Designing a nanobody against small ribosomal subunit protein bS6

The target is small ribosomal subunit protein bS6 from Alphaproteobacteria: MALYEHTFIARQDLSTAQAEGLIEHFQQVLTDNGGSVSDTEYWGLKTMAYKINKNRKGHYAYMRSDAPSAAVQEMERLMRLHDDVMRVLTVRVDEHEEGPSAVIQAKNARDERGPRRDRGPRRD

The starting nanobody, numbered sequentially along its chain: QVQLQESGGGLVQAGGSLRLSCAASGNISRILQMGWYRQAPGKEREFVAGIFGEYPEYADSVKGRFTISRDNAKNTVYLQMNSLKPEDTAVYYCAADRALYDEAYWGQGTQVTVSS

Here is the predicted structure of the unmutated complex.
């Protein structure tokens, strides 16, 4: 058993509901394999630093888990096989943060102030 | 805010080499992808190379000549450019995705000039 943070990117053509469904699906994979998931976050449809499979944007998703390494390996295996998942990153951590991630905290602060323009030119 | 600082550009003869660096600072904990673009005068900005975790990708025009690498401890991405050609002359921009915003972040650029 160990603590992990998982981030995955799903193809841009999905709806928000479909992307959130992927989070629920992979959360279930971890719990079915003896893990637990303390938090999930949908980070939104974000512009990537470069295109992946002709996608300029991707749906970013985040989970915090406490799981056997075998459960994480099975989830990552299924993510890599999934047609809608483009990238997966898992990081082992010593402890989970309490409350929303810095991404969600920053989004909440910006929603209170309104959106601002991107700093640099857009890429293709 | 993430700040991207490019360095390592300059003037080099064809066949030569340069190493570009892009250091990320600020709130960097959620940078997943970093990469390089270039823009020659009068042309569109084009992808050169990118890295996600340990997985590099390259434009066809630079495969075998350029190598991207990342130092996770320093949140720095390097572009080793070998066998440089006059066609590689451009301003090279570092880019990073920031999950905090809907848009990618860009550096200010560093000039690379390859003389024949």
């Amino acid at each position: 058993m160990a603590l992990y943070e998982h981030t995955f990117i799903a193809r841009q053509d999905l709806s928000t509901a479909q992307a959130e469904g992927l989070i629920e699906h992979f959360q279930q994979v971890l719990t079915d394999n003896g893990g637990s998931v303390s938090d999930t976050e949908y980070w939104g449809l974000k512009t990537m630093a470069y295109k992946i499979n002709k996608n300029r944007k991707g749906h970013y998703a985040y989970m915090r888990s406490d799981a056997p390494s075998a459960a994480v390996q099975e989830m990552e295996r299924l993510m890599r096989l999934h047609d809608d998942v483009m990238r997966v990153l898992t990081v082992r951590v010593d402890e989970h943060e309490e409350g929303p991630s810095a991404v969600i905290q920053a989004k909440n602060a910006r929603d209170e102030r309104g959106p601002r323009r991107d700093r640099g030119p857009r890429r293709d | 805010q993430v700040q991207l600082q490019e360095s390592g550009g300059g003037l080099v003869q064809a066949g030569g080499s340069l190493r570009l660096s892009c250091a990320a600072s600020g709130n960097i904990s959620r940078i997943l992808q970093m990469g390089w673009y270039r823009q020659a005068p009068g042309k569109e900005r084009e992808f050169v190379a990118g890295i996600f975790g340990e997985y590099p990708e390259y434009a066809d025009s630079v495969k075998g000549r350029f190598t991207i690498s990342r130092d996770n401890a320093k949140n720095t991405v390097y572009l080793q450019m070998n066998s440089l050609k006059p066609e590689d002359t451009a301003v090279y921009y570092c880019a990073a995705d920031r999950a905090l915003y809907d848009e990618a972040y860009w550096g200010q650029g560093t000039q690379v000039t390859v003389s024949s």

All structures and mutation effects described here come from computational prediction, and none has been measured.

1. Problem: Does the Gln33Ile + Tyr55Ile mutant enhance the nanobody's binding to the target? Solution: No, predicted binding is essentially unaltered. In the starting design, our first reference, Gln33 in CDR1 rests against the target's Tyr50, which Tyr55 in CDR2 only grazes. The mutant cannot be placed reliably, so what the isoleucines do is unknown. Neither is kept.

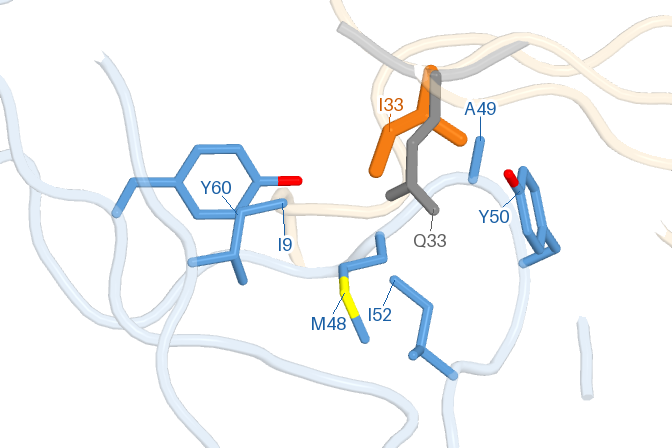
Gln33Ile overlaid on the reference pose, with the old side chain gray, the new one orange and target residues, including Met48, Ala49 and Tyr50, blue. Here and below, any dashes link polar atoms that lie close in one sampled model; the text follows the consensus of the predictions, so the two can differ.

2. Problem: Does the nanobody bind better with Gln33Glu + Ala99Leu? Solution: No, it is predicted to bind about the same. Position 33 trades packing against the target's Tyr50 for a hydrogen bond to its Tyr60. In CDR3, Ala99 touches target Trp43 and makes a backbone hydrogen bond to Lys46, whereas Leu99 lies against Tyr60 in a shifted pose. The exchanges may cancel out, and the reference stays.

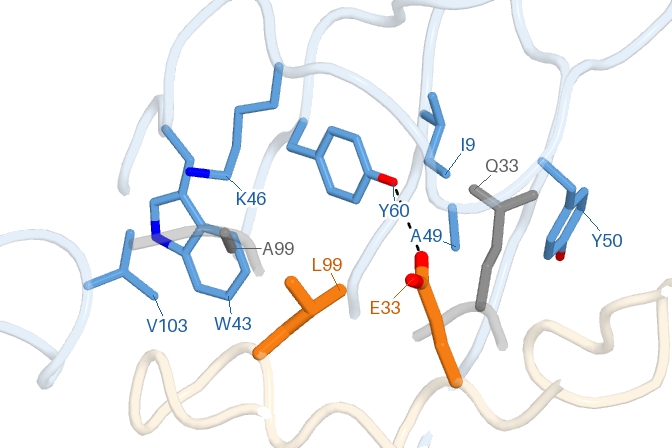
Gln33Glu + Ala99Leu beside target Trp43, Lys46, Tyr50 and Tyr60.

3. Problem: Is Ala99Val + Leu100Ala beneficial, detrimental or neutral? Solution: Beneficial, in the prediction. Val99 keeps alanine's contacts and adds the target's Tyr60 and Val103, suggesting that a compact branched side chain suits this hydrophobic patch. Ala100 only brushes Val103, where leucine packed. Elsewhere, the binder's Tyr55 and Asp102 gain hydrogen bonds to target Arg80 and Thr47, respectively. Both mutations enter the reference.

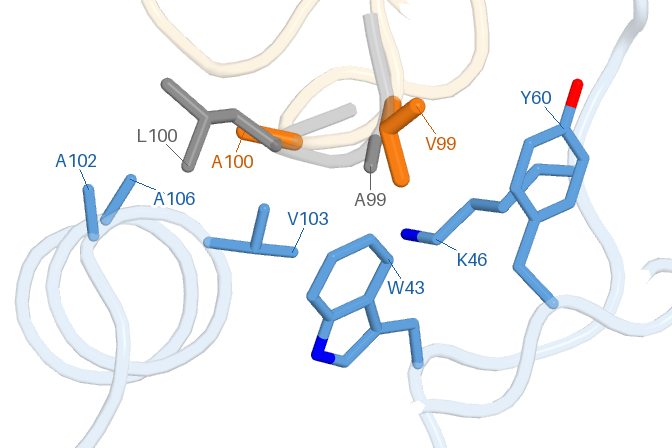
Ala99Val + Leu100Ala with target Trp43, Lys46, Tyr60 and Val103.

4. Problem: Could Glu54Ile + Asp102Glu boost affinity for the target? Solution: No, it is expected to reduce binding. Glu54 in CDR2 hardly reaches target Arg80, but Asp102 in CDR3 hydrogen-bonds to target Thr47 and forms a salt bridge with Lys57. Disturbing those bonds could be costly, though the mutant has no dependable pose to show it. Both are dropped.

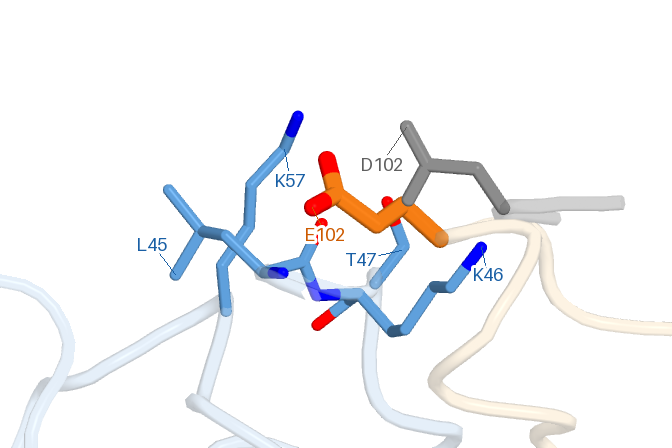
Asp102Glu overlaid on the reference pose near target Lys46, Thr47 and Lys57.

5. Problem: Does the Ile51Leu + Glu103Thr mutant enhance binding? Solution: No, it reduces predicted binding. The backbone of Ile51 in CDR2 hydrogen-bonds to target Tyr50, while Glu103 in CDR3 skims Thr47 and the target's tail. The mutant's placement is too uncertain to explain the loss, and the reference stands.

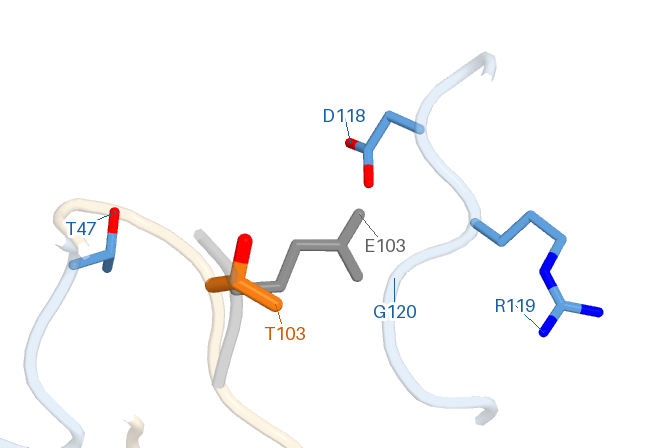
Glu103Thr overlaid on the reference pose near target Thr47, Asp118, Arg119 and Gly120.

6. Problem: Does the nanobody bind better with Gly50Lys + Ala104Ser? Solution: No, modelled binding is worse. Lys50 in CDR2 presses on the target's Tyr50, which glycine only grazed, and position 104 in CDR3 loses its faint contacts. The pose shifts, and the binder's Gln33 lets go of target Met48, Ala49 and Tyr50. Lysine may crowd this loop. Neither mutation is kept.

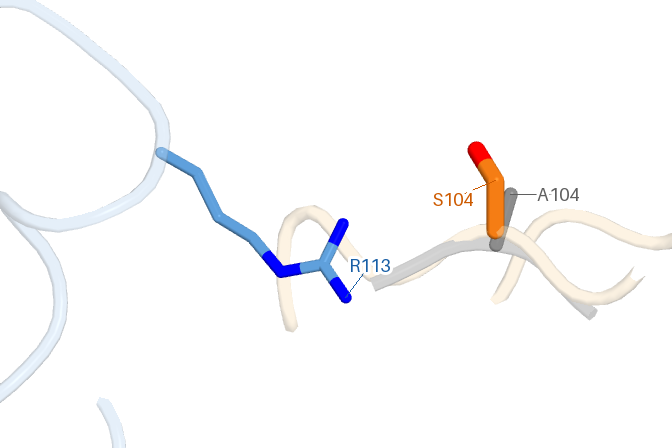
Ala104Ser near target Arg113, with the old binder overlaid on the new pose.

7. Problem: Which label fits Arg98Asn: beneficial, detrimental or neutral? Solution: Beneficial, as computed. Arg98 in CDR3 sits near the target's Arg116, putting two positive charges together. Neutral Asn98 makes no lasting target contact, so the gain plausibly comes from relieving repulsion. It joins the reference, even though the binder's Leu32 loses touch with target Thr7.

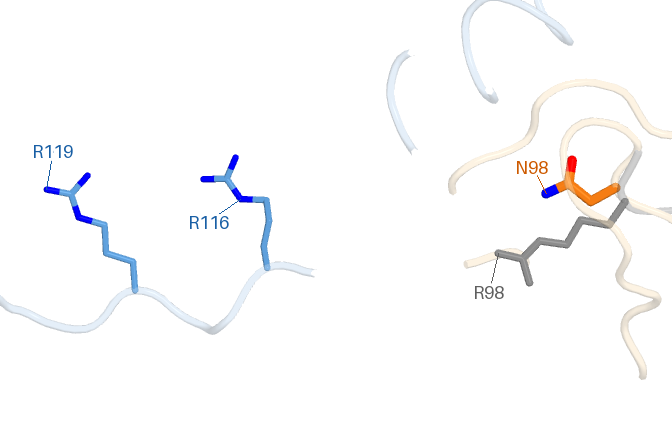
Arg98Asn with target Arg116 and Arg119.

8. Problem: Could Leu32Val + Asp102Asn boost affinity? Solution: No, predicted binding stays level. Val32 in CDR1 keeps leucine's contact with target Tyr60 and adds Thr7. Asn102 gives up the salt bridge to target Lys57 but packs against Lys46 and still bonds to the Thr47 backbone, hinting that the charge is dispensable. The reference is unchanged.

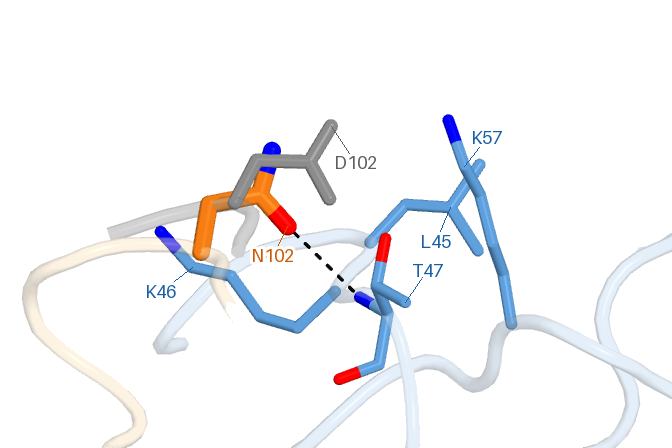
Asp102Asn with target Leu45, Lys46, Thr47 and Lys57.

9. Problem: Does the Arg30Gly + Ala104Leu mutant enhance binding? Solution: Yes, it enhances predicted binding. In CDR1, Gly30 gives up arginine's salt bridge to target Glu5 and its packing against Trp43 and Val103. Leu104 settles onto target Thr47, which alanine only brushed, and the binder's Val99 and Tyr101 gain contacts with target Lys46 and Ala106. A closer CDR3 fit may outweigh the losses. Both mutations carry forward.

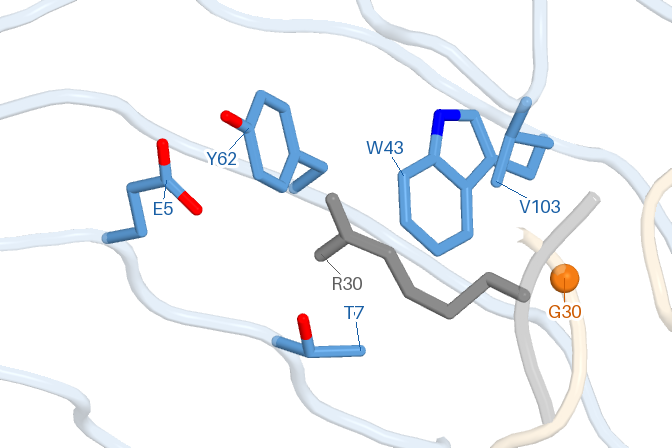
Arg30Gly with target Glu5, Trp43 and Val103.

10. Problem: Does the nanobody bind better with Asp102Glu + Glu103Trp? Solution: No, it is predicted to bind far worse. The longer Glu102 loses the hydrogen bond to the target's Thr47 backbone. Trp103 leans on target Arg117, replacing the salt bridge that Glu103 now makes with Arg110. Losing both polar anchors probably explains the drop, and the pair is discarded.

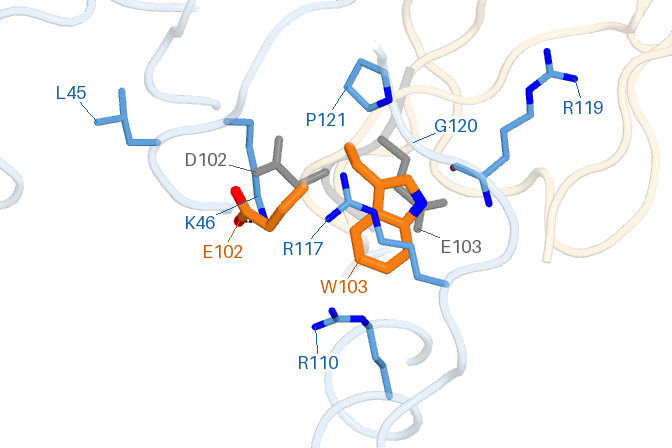
Asp102Glu + Glu103Trp with target Lys46, Arg110 and Arg117.

11. Problem: Is Gln33Ser beneficial, detrimental or neutral? Solution: Neutral, in the prediction. Serine keeps glutamine's hydrogen bond to the target's Ala49 backbone and its contact with Tyr50. It loses target Met48, but the binder's Asp97 picks up that contact, perhaps compensating. Gln33 stays.

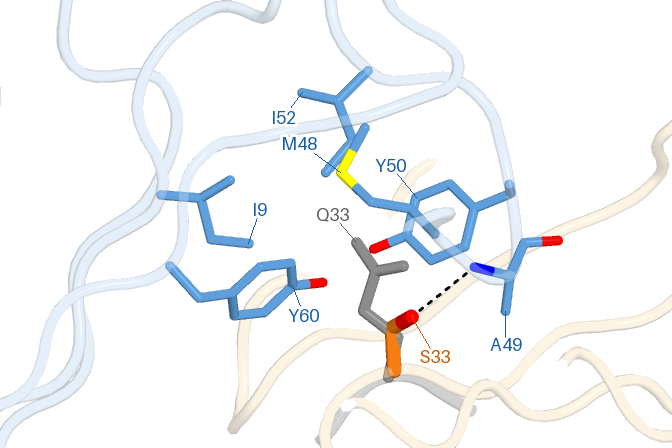
Gln33Ser with target Met48, Ala49 and Tyr50.

12. Problem: Could Tyr55Trp + Asp97Asn boost affinity? Solution: Yes, it is expected to boost binding. Trp55 replaces tyrosine's hydrogen bond to target Arg80 with packing against Arg80 and Arg87 and a bond to the Val88 backbone. In CDR3, Asn97 keeps aspartate's contacts with target Ala49 and Tyr60, adding Met48 and a bond to the Thr47 backbone. A broad ring suits arginine's flat face, and an amide can donate to a backbone carbonyl, so either could help. Both enter the reference.

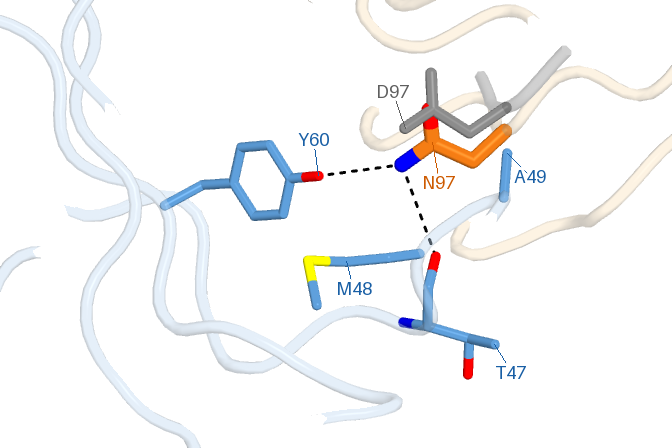
Asp97Asn with target Thr47, Met48, Ala49 and Tyr60.

13. Problem: Does the Pro56Thr mutant enhance binding? Solution: Yes, modelled binding improves. Neither residue at this CDR2 position makes a stable target contact. The binder's Val99 recovers a contact with target Val103, while framework Tyr37 loses a hydrogen bond to target Arg56. These changes do not clearly explain the gain, though removing proline may relax the loop. Thr56 is kept.

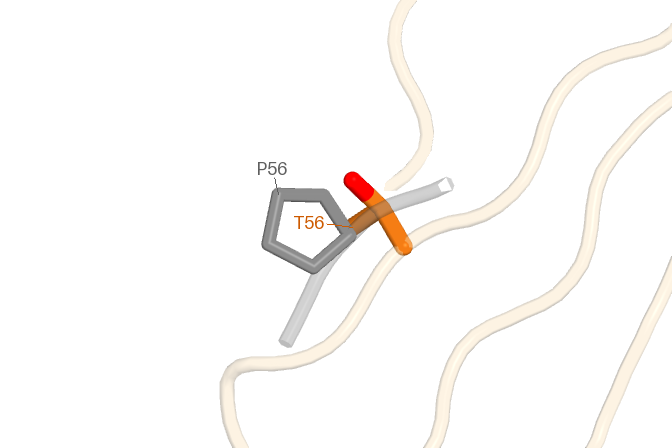
Pro56Thr, with no target residue near enough to draw.

14. Problem: Does the nanobody bind better with Gly30Asn + Asn97Asp? Solution: No, computed binding is far worse. Asn30, like glycine, only skims the target helix around Val103. Asp97 bonds to target Tyr60 but loses Met48 and the Thr47 backbone, and the binder's Gln33 loses its bond to the target's Tyr50 backbone. A looser hold on this stretch may be responsible. The reference stands.

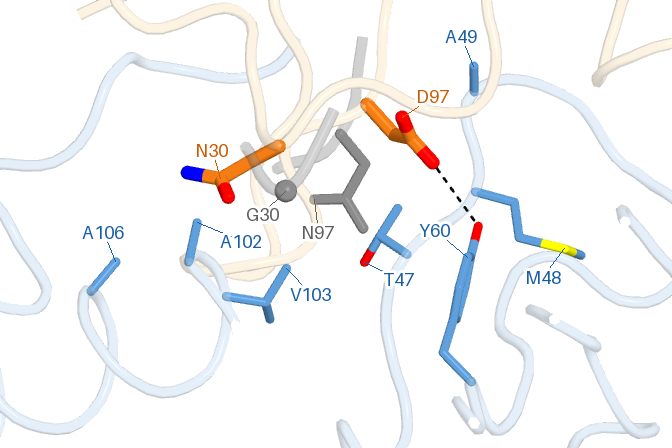
Gly30Asn + Asn97Asp with target Thr47, Met48, Tyr60 and Val103.

15. Problem: Which label fits Gly30Lys + Gly50Ala: beneficial, detrimental or neutral? Solution: Strongly detrimental, as predicted. Where the glycines made only glancing contact, Lys30 meets target Trp43 and Val103, and Ala50 meets target Tyr50. Yet the binder's Ser29 loses target Ala102, and Gln33 loses its Ala49 packing and Tyr50 backbone bond. The added bulk may displace neighbouring contacts. Both are dropped.

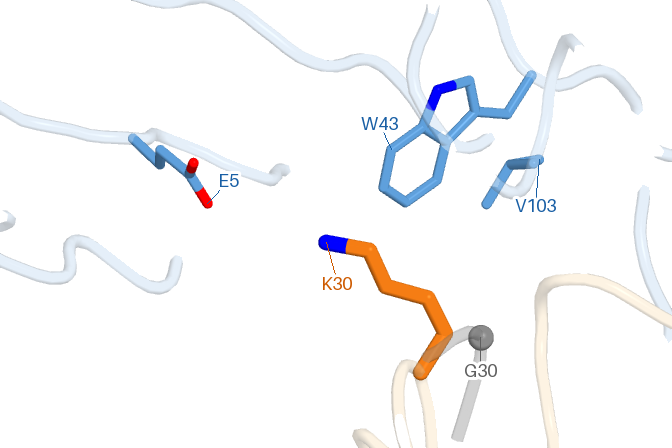
Gly30Lys with target Glu5, Trp43 and Val103.

16. Problem: Could Gly35Ala boost affinity? Solution: No, binding is expected to stay level. The added methyl group in CDR1 firms up a marginal contact with target Tyr50, while the binder's Gln33 swaps its bond to that residue's backbone for one to target Tyr60. The trade appears even, and Gly35 stays.

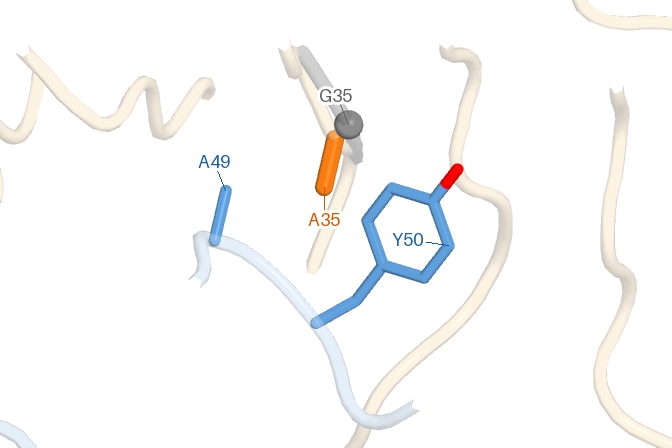
Gly35Ala with target Ala49 and Tyr50.

17. Problem: Does the Asp102Gln mutant enhance binding? Solution: No, it reduces predicted binding. Aspartate packs against target Lys46 and bonds to the Thr47 backbone, whereas glutamine merely brushes both. Since the asparagine-containing mutant holds level and both glutamate-containing mutants fall, length seems to matter more than charge here. Asp102 stays.

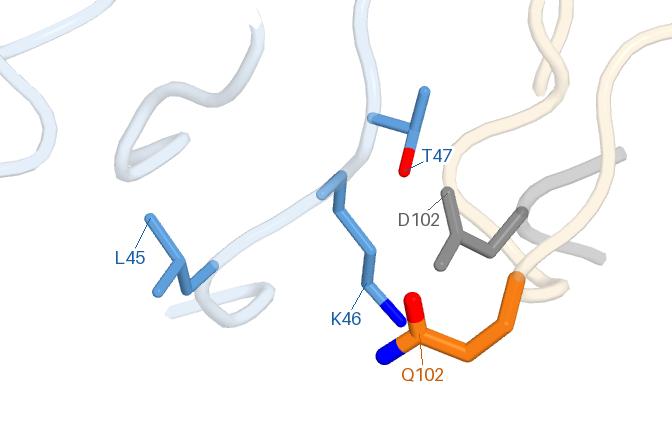
Asp102Gln with target Leu45, Lys46 and Thr47.

18. Problem: Does the nanobody bind better with Asn97Asp + Val99Ala? Solution: No, it is predicted to bind worse. Asp97 again loses the target's Thr47 backbone, despite bonding to Ala49 and Tyr60. The smaller Ala99 keeps its backbone bond but no longer packs against target Lys46 or Tyr60. Either loss could matter, and neither reversal is kept.

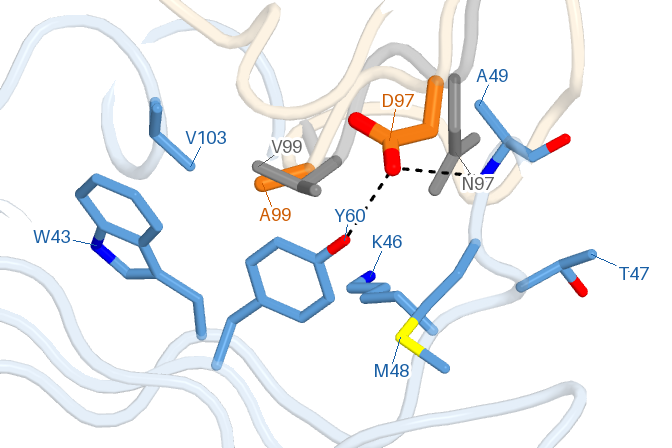
Asn97Asp + Val99Ala with target Trp43, Lys46, Thr47 and Tyr60.

The best design overall is mutant 13, which carries Arg30Gly + Tyr55Trp + Pro56Thr + Asp97Asn + Arg98Asn + Ala99Val + Leu100Ala + Ala104Leu. Its interface is modelled with confidence, and it is predicted to bind far better than the starting nanobody.

Its sequence is: QVQLQESGGGLVQAGGSLRLSCAASGNISGILQMGWYRQAPGKEREFVAGIFGEWTEYADSVKGRFTISRDNAKNTVYLQMNSLKPEDTAVYYCAANNVAYDELYWGQGTQVTVSS

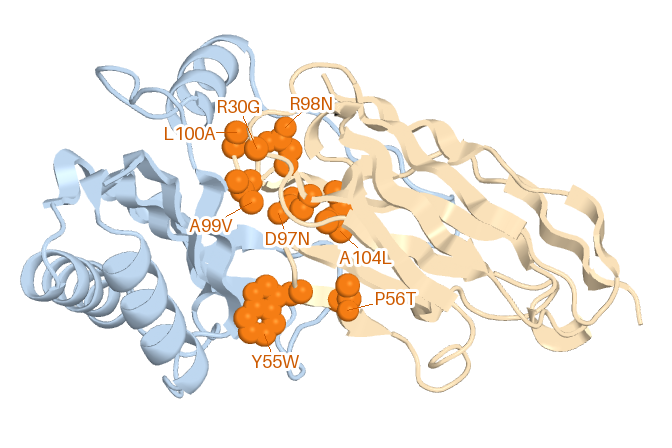
The final complex, with the target pale blue, the binder pale orange and side chains that differ from the start as orange spheres.

So what does bS6 want from a binder? The predictions favor a close hold on the target's Lys46 to Tyr50 stretch. The binder's Gln33, Tyr37, Asn97 and Asp102 hydrogen-bond to its backbone, while Phe47 and Leu104 pack against it. An amide appears to suit position 97 and a short polar side chain position 102, whereas position 33 tolerates substitution.

Around that stretch, the favored binder puts a compact hydrophobic Val99 against target Trp43, Tyr60 and Val103. Its aromatic Phe52 and Trp55 cover the target strand around Arg87, and its acidic Glu57 and Glu103 pair with target Arg87 and Arg110. Threonine is favored over proline at binder position 56.

The predictions argue against arginine at binder position 98, a longer side chain at 102, losing the acid at 103, and replacing the glycines at 30 and 50. Of these preferences, only those at 56, 98 and 102 rest on single mutations, so the others are less certain.